Q: The target is the sulfur carrier subunit of molybdopterin synthase: MIKVLFFASYRDRLGCDQLEVDAGVATVAALKEELAQRGELWKTILQDRKTLVAVNQVMTKDSASISDGDEVAFFPPVTGG

The starting antibody Fv is: VH: QVQLQESGPGLVKPSETLSLTCTVSGFSKSNYEFHWVRQAPGKGLEWLGVIFSVGITQYNTPFTSRLTISVDTSKNQFSLKLSSVTAADTAVYYCARLGGRPGSHWGQGTLVTVSS VL: EIVLTQSPDFQSVTPKEKVTITCRASQSVGNLLHWYQQKPDQSPKLLIKHASTLESGIPSRFSGSGSGTDFTLTINSLEAEDAATYYCQQDLESLWTFGQGTKLEIK

Where do they meet?

A: The site spans target residues Leu5 to Gln18, a patch around Gln57, Met59 and Phe75, and the tail from Pro76 to Gly81. Numbering is sequential along each chain; antibody residues carry VH or VL, and unmarked residues are the target's. Every structure and binding verdict here comes from prediction, not measurement.

Q: I can only afford variants that improve binding. Does VH V54W + VL E93T qualify?

A: It doesn't; predicted binding goes down. VH Trp54 reaches Leu5, Glu71 and Ala73 but leaves Phe75, while VL Thr93 loses the hydrogen bond to Thr79. VH Asn31 and VH Glu33 also lose hydrogen bonds to the target backbone, suggesting that the bulky ring shifts the fit.

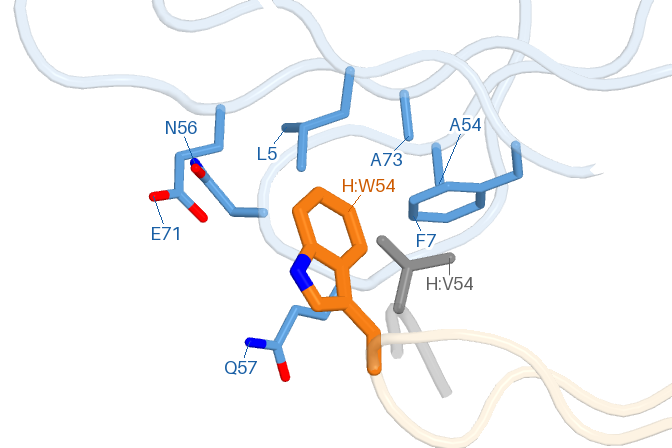
VH V54W near Leu5, Phe7, Gln57 and Glu71, with the old side chain gray, the new one orange and target residues blue. Dashes in these pictures mark polar contacts in a single prediction; some don't hold up in repeat predictions, and the text doesn't count them.

Q: Is VH V54I + VH R101W a stronger or weaker binder than the start?

A: Stronger, by prediction, so it becomes the incumbent, the design that further mutations build on. VH Ile54 still lies against Phe7 and Gln57, though not Phe75. Where VH Arg101 only grazed Asp12, tryptophan rests against Arg11 and hydrogen-bonds to it through its own backbone. Either mutation could be responsible.

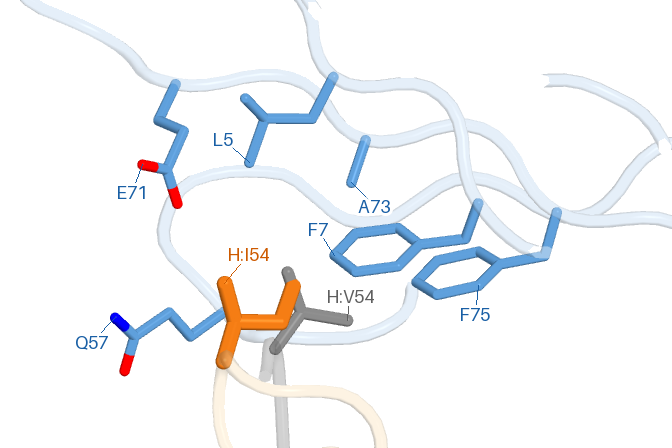
VH V54I beside Phe7, Gln57 and Phe75.

Q: What does VH F52L + VH I54Q do to binding?

A: It sharply weakens predicted binding. The old side chains cover Phe7, Phe75 and Gln57, and the variant cannot be placed reliably. Shrinking one and making the other polar plausibly spoils a hydrophobic fit.

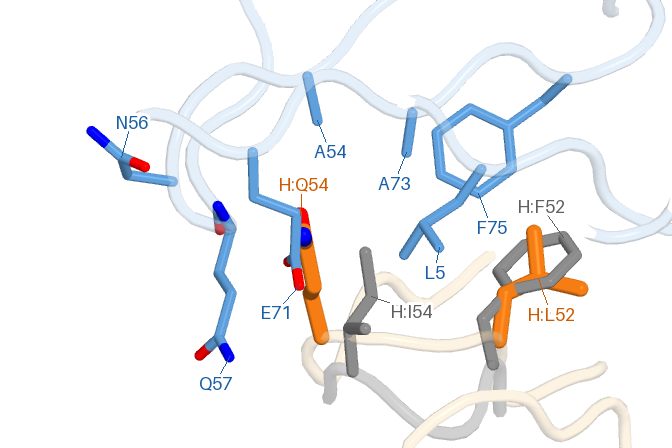
VH F52L + VH I54Q laid onto the earlier design's pose, near Gln57 and Phe75.

Q: Does VL L92I + VL E93S retain, exceed or fall short of the incumbent's binding?

A: It is predicted to exceed it, and both mutations stay. VL position 92 only skims the target either way, and VL Ser93 gives up glutamate's hold on Pro77 and Thr79. These contacts don't explain the gain.

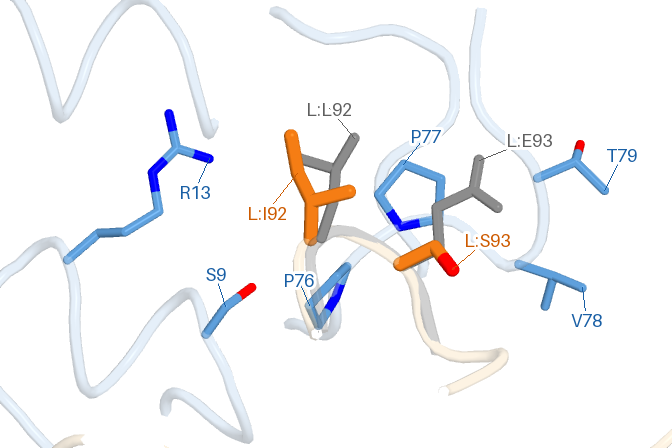
VL L92I + VL E93S near Ser9, Pro77 and Thr79.

Q: Should I expect VH Y32R + VL W96T to boost binding?

A: No, expect a steep decline. VH Arg32 settles against Arg11, which tyrosine hardly reached, while VL Thr96 loses tryptophan's contact with Ala8. A small polar residue may be a poor filler at VL position 96, though this pair doesn't isolate the cause.

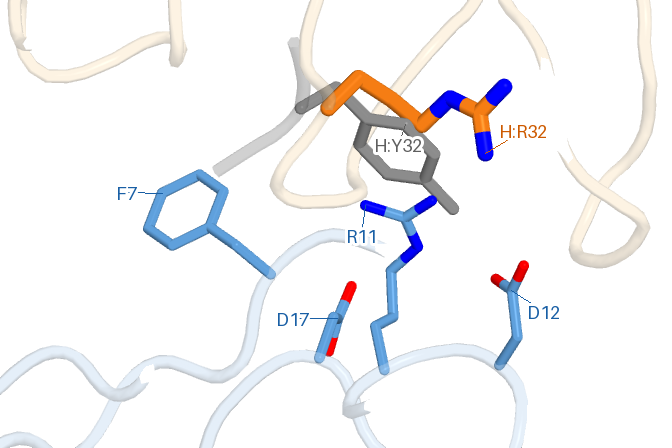
VH Y32R near Phe7, Arg11 and Asp12.

Q: Would VH N31Q + VH E33F improve, impair or maintain binding?

A: It is predicted to impair it severely, with no trustworthy pose. In the incumbent, VH Asn31 hydrogen-bonds to the Asp17 backbone, while VH Glu33 bonds to the Ala8 backbone and forms a salt bridge with Arg11. Phenylalanine can do neither of glutamate's jobs, which may explain the drop.

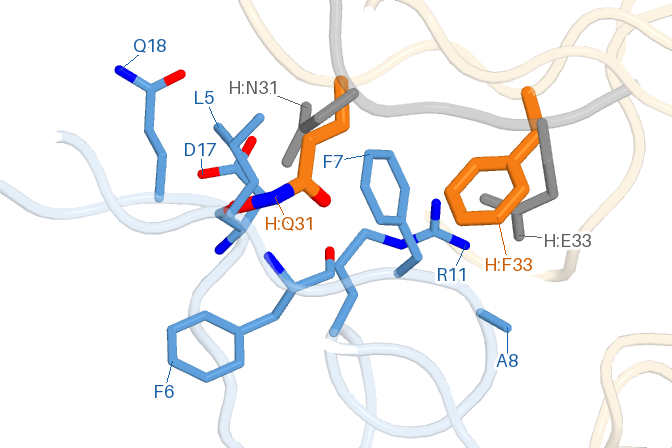
VH N31Q + VH E33F near Ala8, Arg11 and Asp17.

Q: Does VH Y32R + VH Q58F + VL G30L + VL W96L earn a place in my budget?

A: It does; predicted binding rises, and all four carry forward. VH Phe58 lies across Leu52, Met59, Phe75 and Val78, a hydrophobic patch that glutamine scarcely reached. That is a plausible but unisolated source of the gain, since VH Arg32 sits near the like-charged Arg11, VL Leu30 only brushes Arg13, and VL Leu96 loses Ala8.

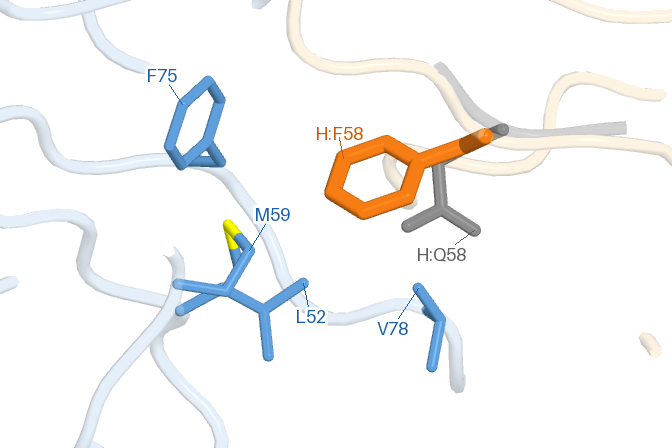
VH Q58F among Leu52, Met59, Phe75 and Val78.

Q: Is VH N31L + VL H50Q stronger or weaker than this incumbent?

A: Neither; modelled binding is equivalent, so the incumbent stays. VH Leu31 loses asparagine's contacts with Phe7, Arg11 and Asp17, suggesting they are dispensable. VL position 50 remains at the fringe of Asp12.

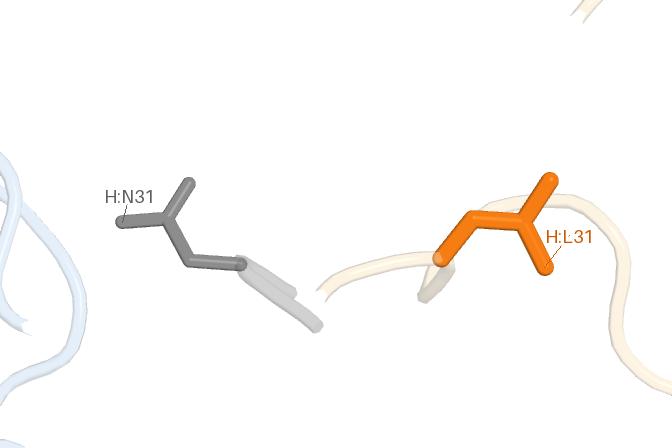
VH N31L, with the old binder laid onto the new pose and no target residue close enough to draw.

Q: What happens with VH F58M + VH G100H?

A: Nothing notable; predicted binding holds steady, and neither is kept. VH Met58 retains Leu52 and Phe75 but releases Met59 and Val78. VH His100 preserves glycine's hydrogen bond to Asp12, which uses the antibody's backbone.

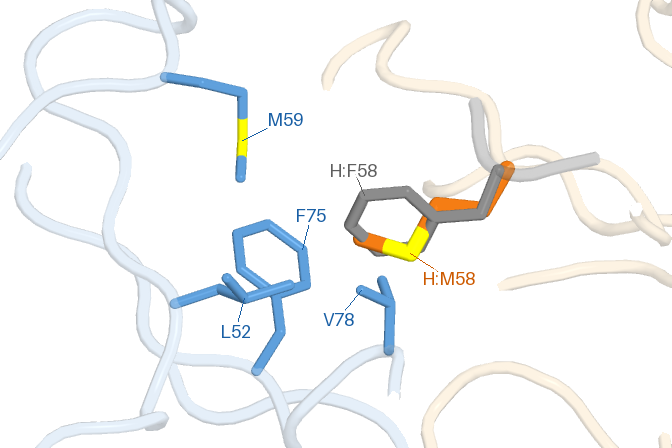
VH F58M beside Leu52, Met59, Phe75 and Val78.

Q: Does VH R32V + VH F58I match, beat or trail the incumbent?

A: It matches it in the predictions, without replacing it. VH Val32 removes the like charge near Arg11, while VH Ile58 keeps only Val78 from the hydrophobic patch. A gain and a loss may cancel, or both may matter little.

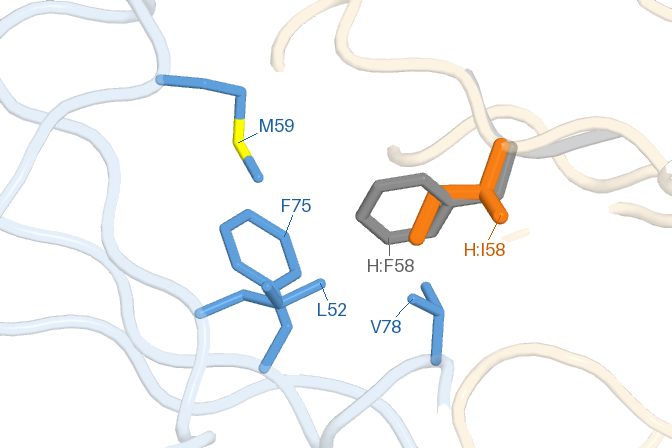
VH F58I beside Leu52, Met59, Phe75 and Val78.

Q: Is a boost likely from VH W101R + VL S93L?

A: No, expect no change, so the incumbent stands. VH Arg101 lets go of Arg11, Asp12 and Asp17. VL Leu93 trades serine's hydrogen bonds to the Pro77 and Val78 backbone for packing along the tail, which might compensate.

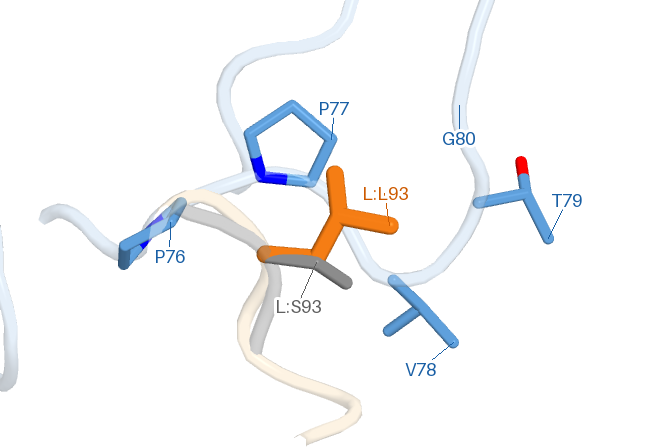
VL S93L alongside Pro76 to Gly80.

Q: What is your estimate for VH F52L + VH I56N?

A: Predicted binding is badly impaired. VH Leu52 still touches Phe7 and Phe75, but VH Asn56 exchanges packing against Met59 and Phe75 for a hydrogen bond to the Gln57 backbone. VH Phe58 also loses Met59. Hydrophobic cover seems important here, although both variants containing VH F52L add a polar neighbor, so its own cost is unclear.

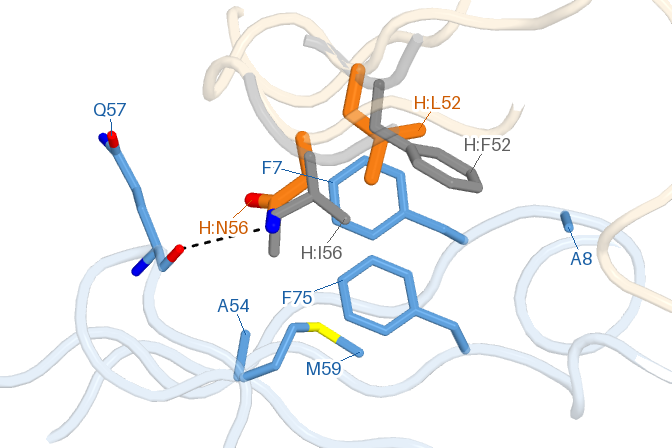
VH F52L + VH I56N near Phe7, Gln57, Met59 and Phe75.

Q: Does VH N31F + VH S53F + VL D91E + VL I92L qualify as an improvement?

A: It doesn't; computed binding falls. VH Phe31 loses asparagine's contacts, while VH Phe53 gains packing against Phe7. VL Glu91 presses against Ser9 but keeps a negative charge near Asp12, and VL Leu92 stays peripheral. No single cause stands out; the added rings may be awkward to accommodate.

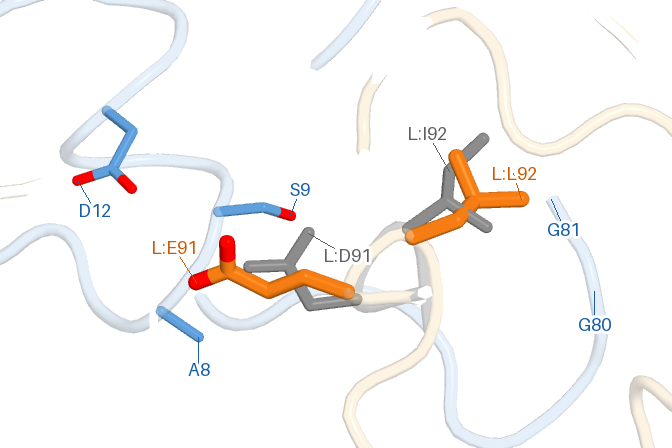
VL D91E + VL I92L near Ser9 and Asp12.

Q: Which describes VH F52M + VL S94F, stronger or weaker?

A: Weaker, as modelled. VH Met52 keeps Phe7 and Phe75. VL Phe94 gains packing against Ala8, Phe75, Pro76 and Val78 but loses serine's hydrogen bond to the Pro76 backbone. Meanwhile VH Ile56 leaves Phe75 and VH Phe58 leaves Leu52, so the new ring may displace useful contacts.

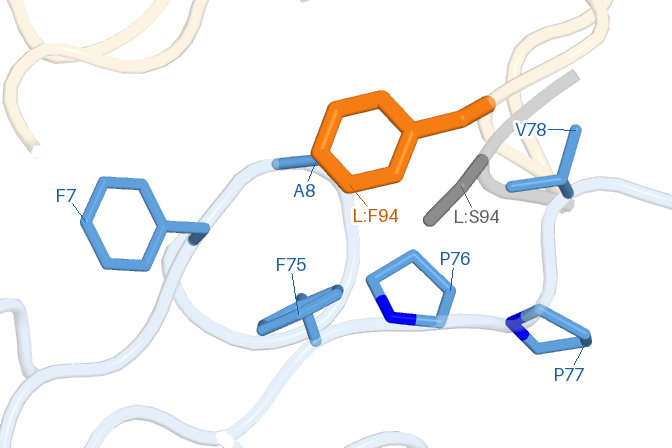
VL S94F among Ala8, Phe75, Pro76 and Val78.

Q: How does VH W101K + VL S93E affect binding?

A: Predicted binding holds steady, and neither is adopted. VH Lys101 loses tryptophan's contacts around Arg11, while VL Glu93 swaps serine's hydrogen bonds for others to Thr79. Both positions appear tolerant, unless the effects offset each other.

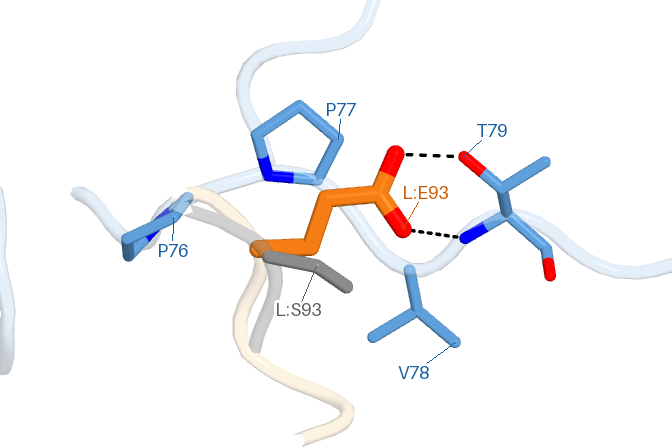
VL S93E beside Pro77, Val78 and Thr79.

Q: Which design comes out best overall?

A: The one with VH Y32R + V54I + Q58F + R101W and VL G30L + L92I + E93S + W96L. It is predicted to bind far better than the start, with a confidently modelled interface: VH: QVQLQESGPGLVKPSETLSLTCTVSGFSKSNREFHWVRQAPGKGLEWLGVIFSIGITFYNTPFTSRLTISVDTSKNQFSLKLSSVTAADTAVYYCARLGGWPGSHWGQGTLVTVSS VL: EIVLTQSPDFQSVTPKEKVTITCRASQSVLNLLHWYQQKPDQSPKLLIKHASTLESGIPSRFSGSGSGTDFTLTINSLEAEDAATYYCQQDISSLLTFGQGTKLEIK

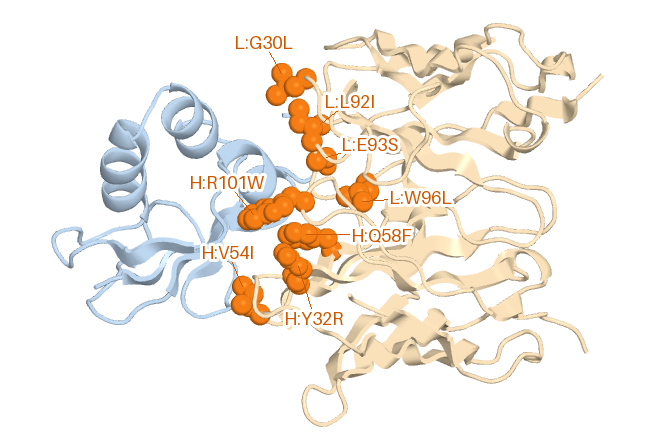
The final complex, with the target pale blue, the binder pale orange and side chains that differ from the start as orange spheres.

Q: What does this target want from a binder?

A: The predictions favor hydrophobic cover over Phe7, Leu52, Met59 and Phe75: phenylalanine at VH 52, isoleucine at VH 54 and VH 56, and a nonpolar residue at VH 58, where phenylalanine reaches furthest. They also favor keeping VH Glu33 paired with Arg11, VL Ser94 bonded to the tail's backbone, VL Leu95 against Val78, and a hydrophobic residue at VL 96. VH 32, VH 101 and VL 93 accept more variety.

Because the mutations come in groups, the warnings are inferences: avoid polar replacements at VH 54, VH 56 and VL 96, and large rings at VH 33, VH 54 and VL 94, even where they add contacts.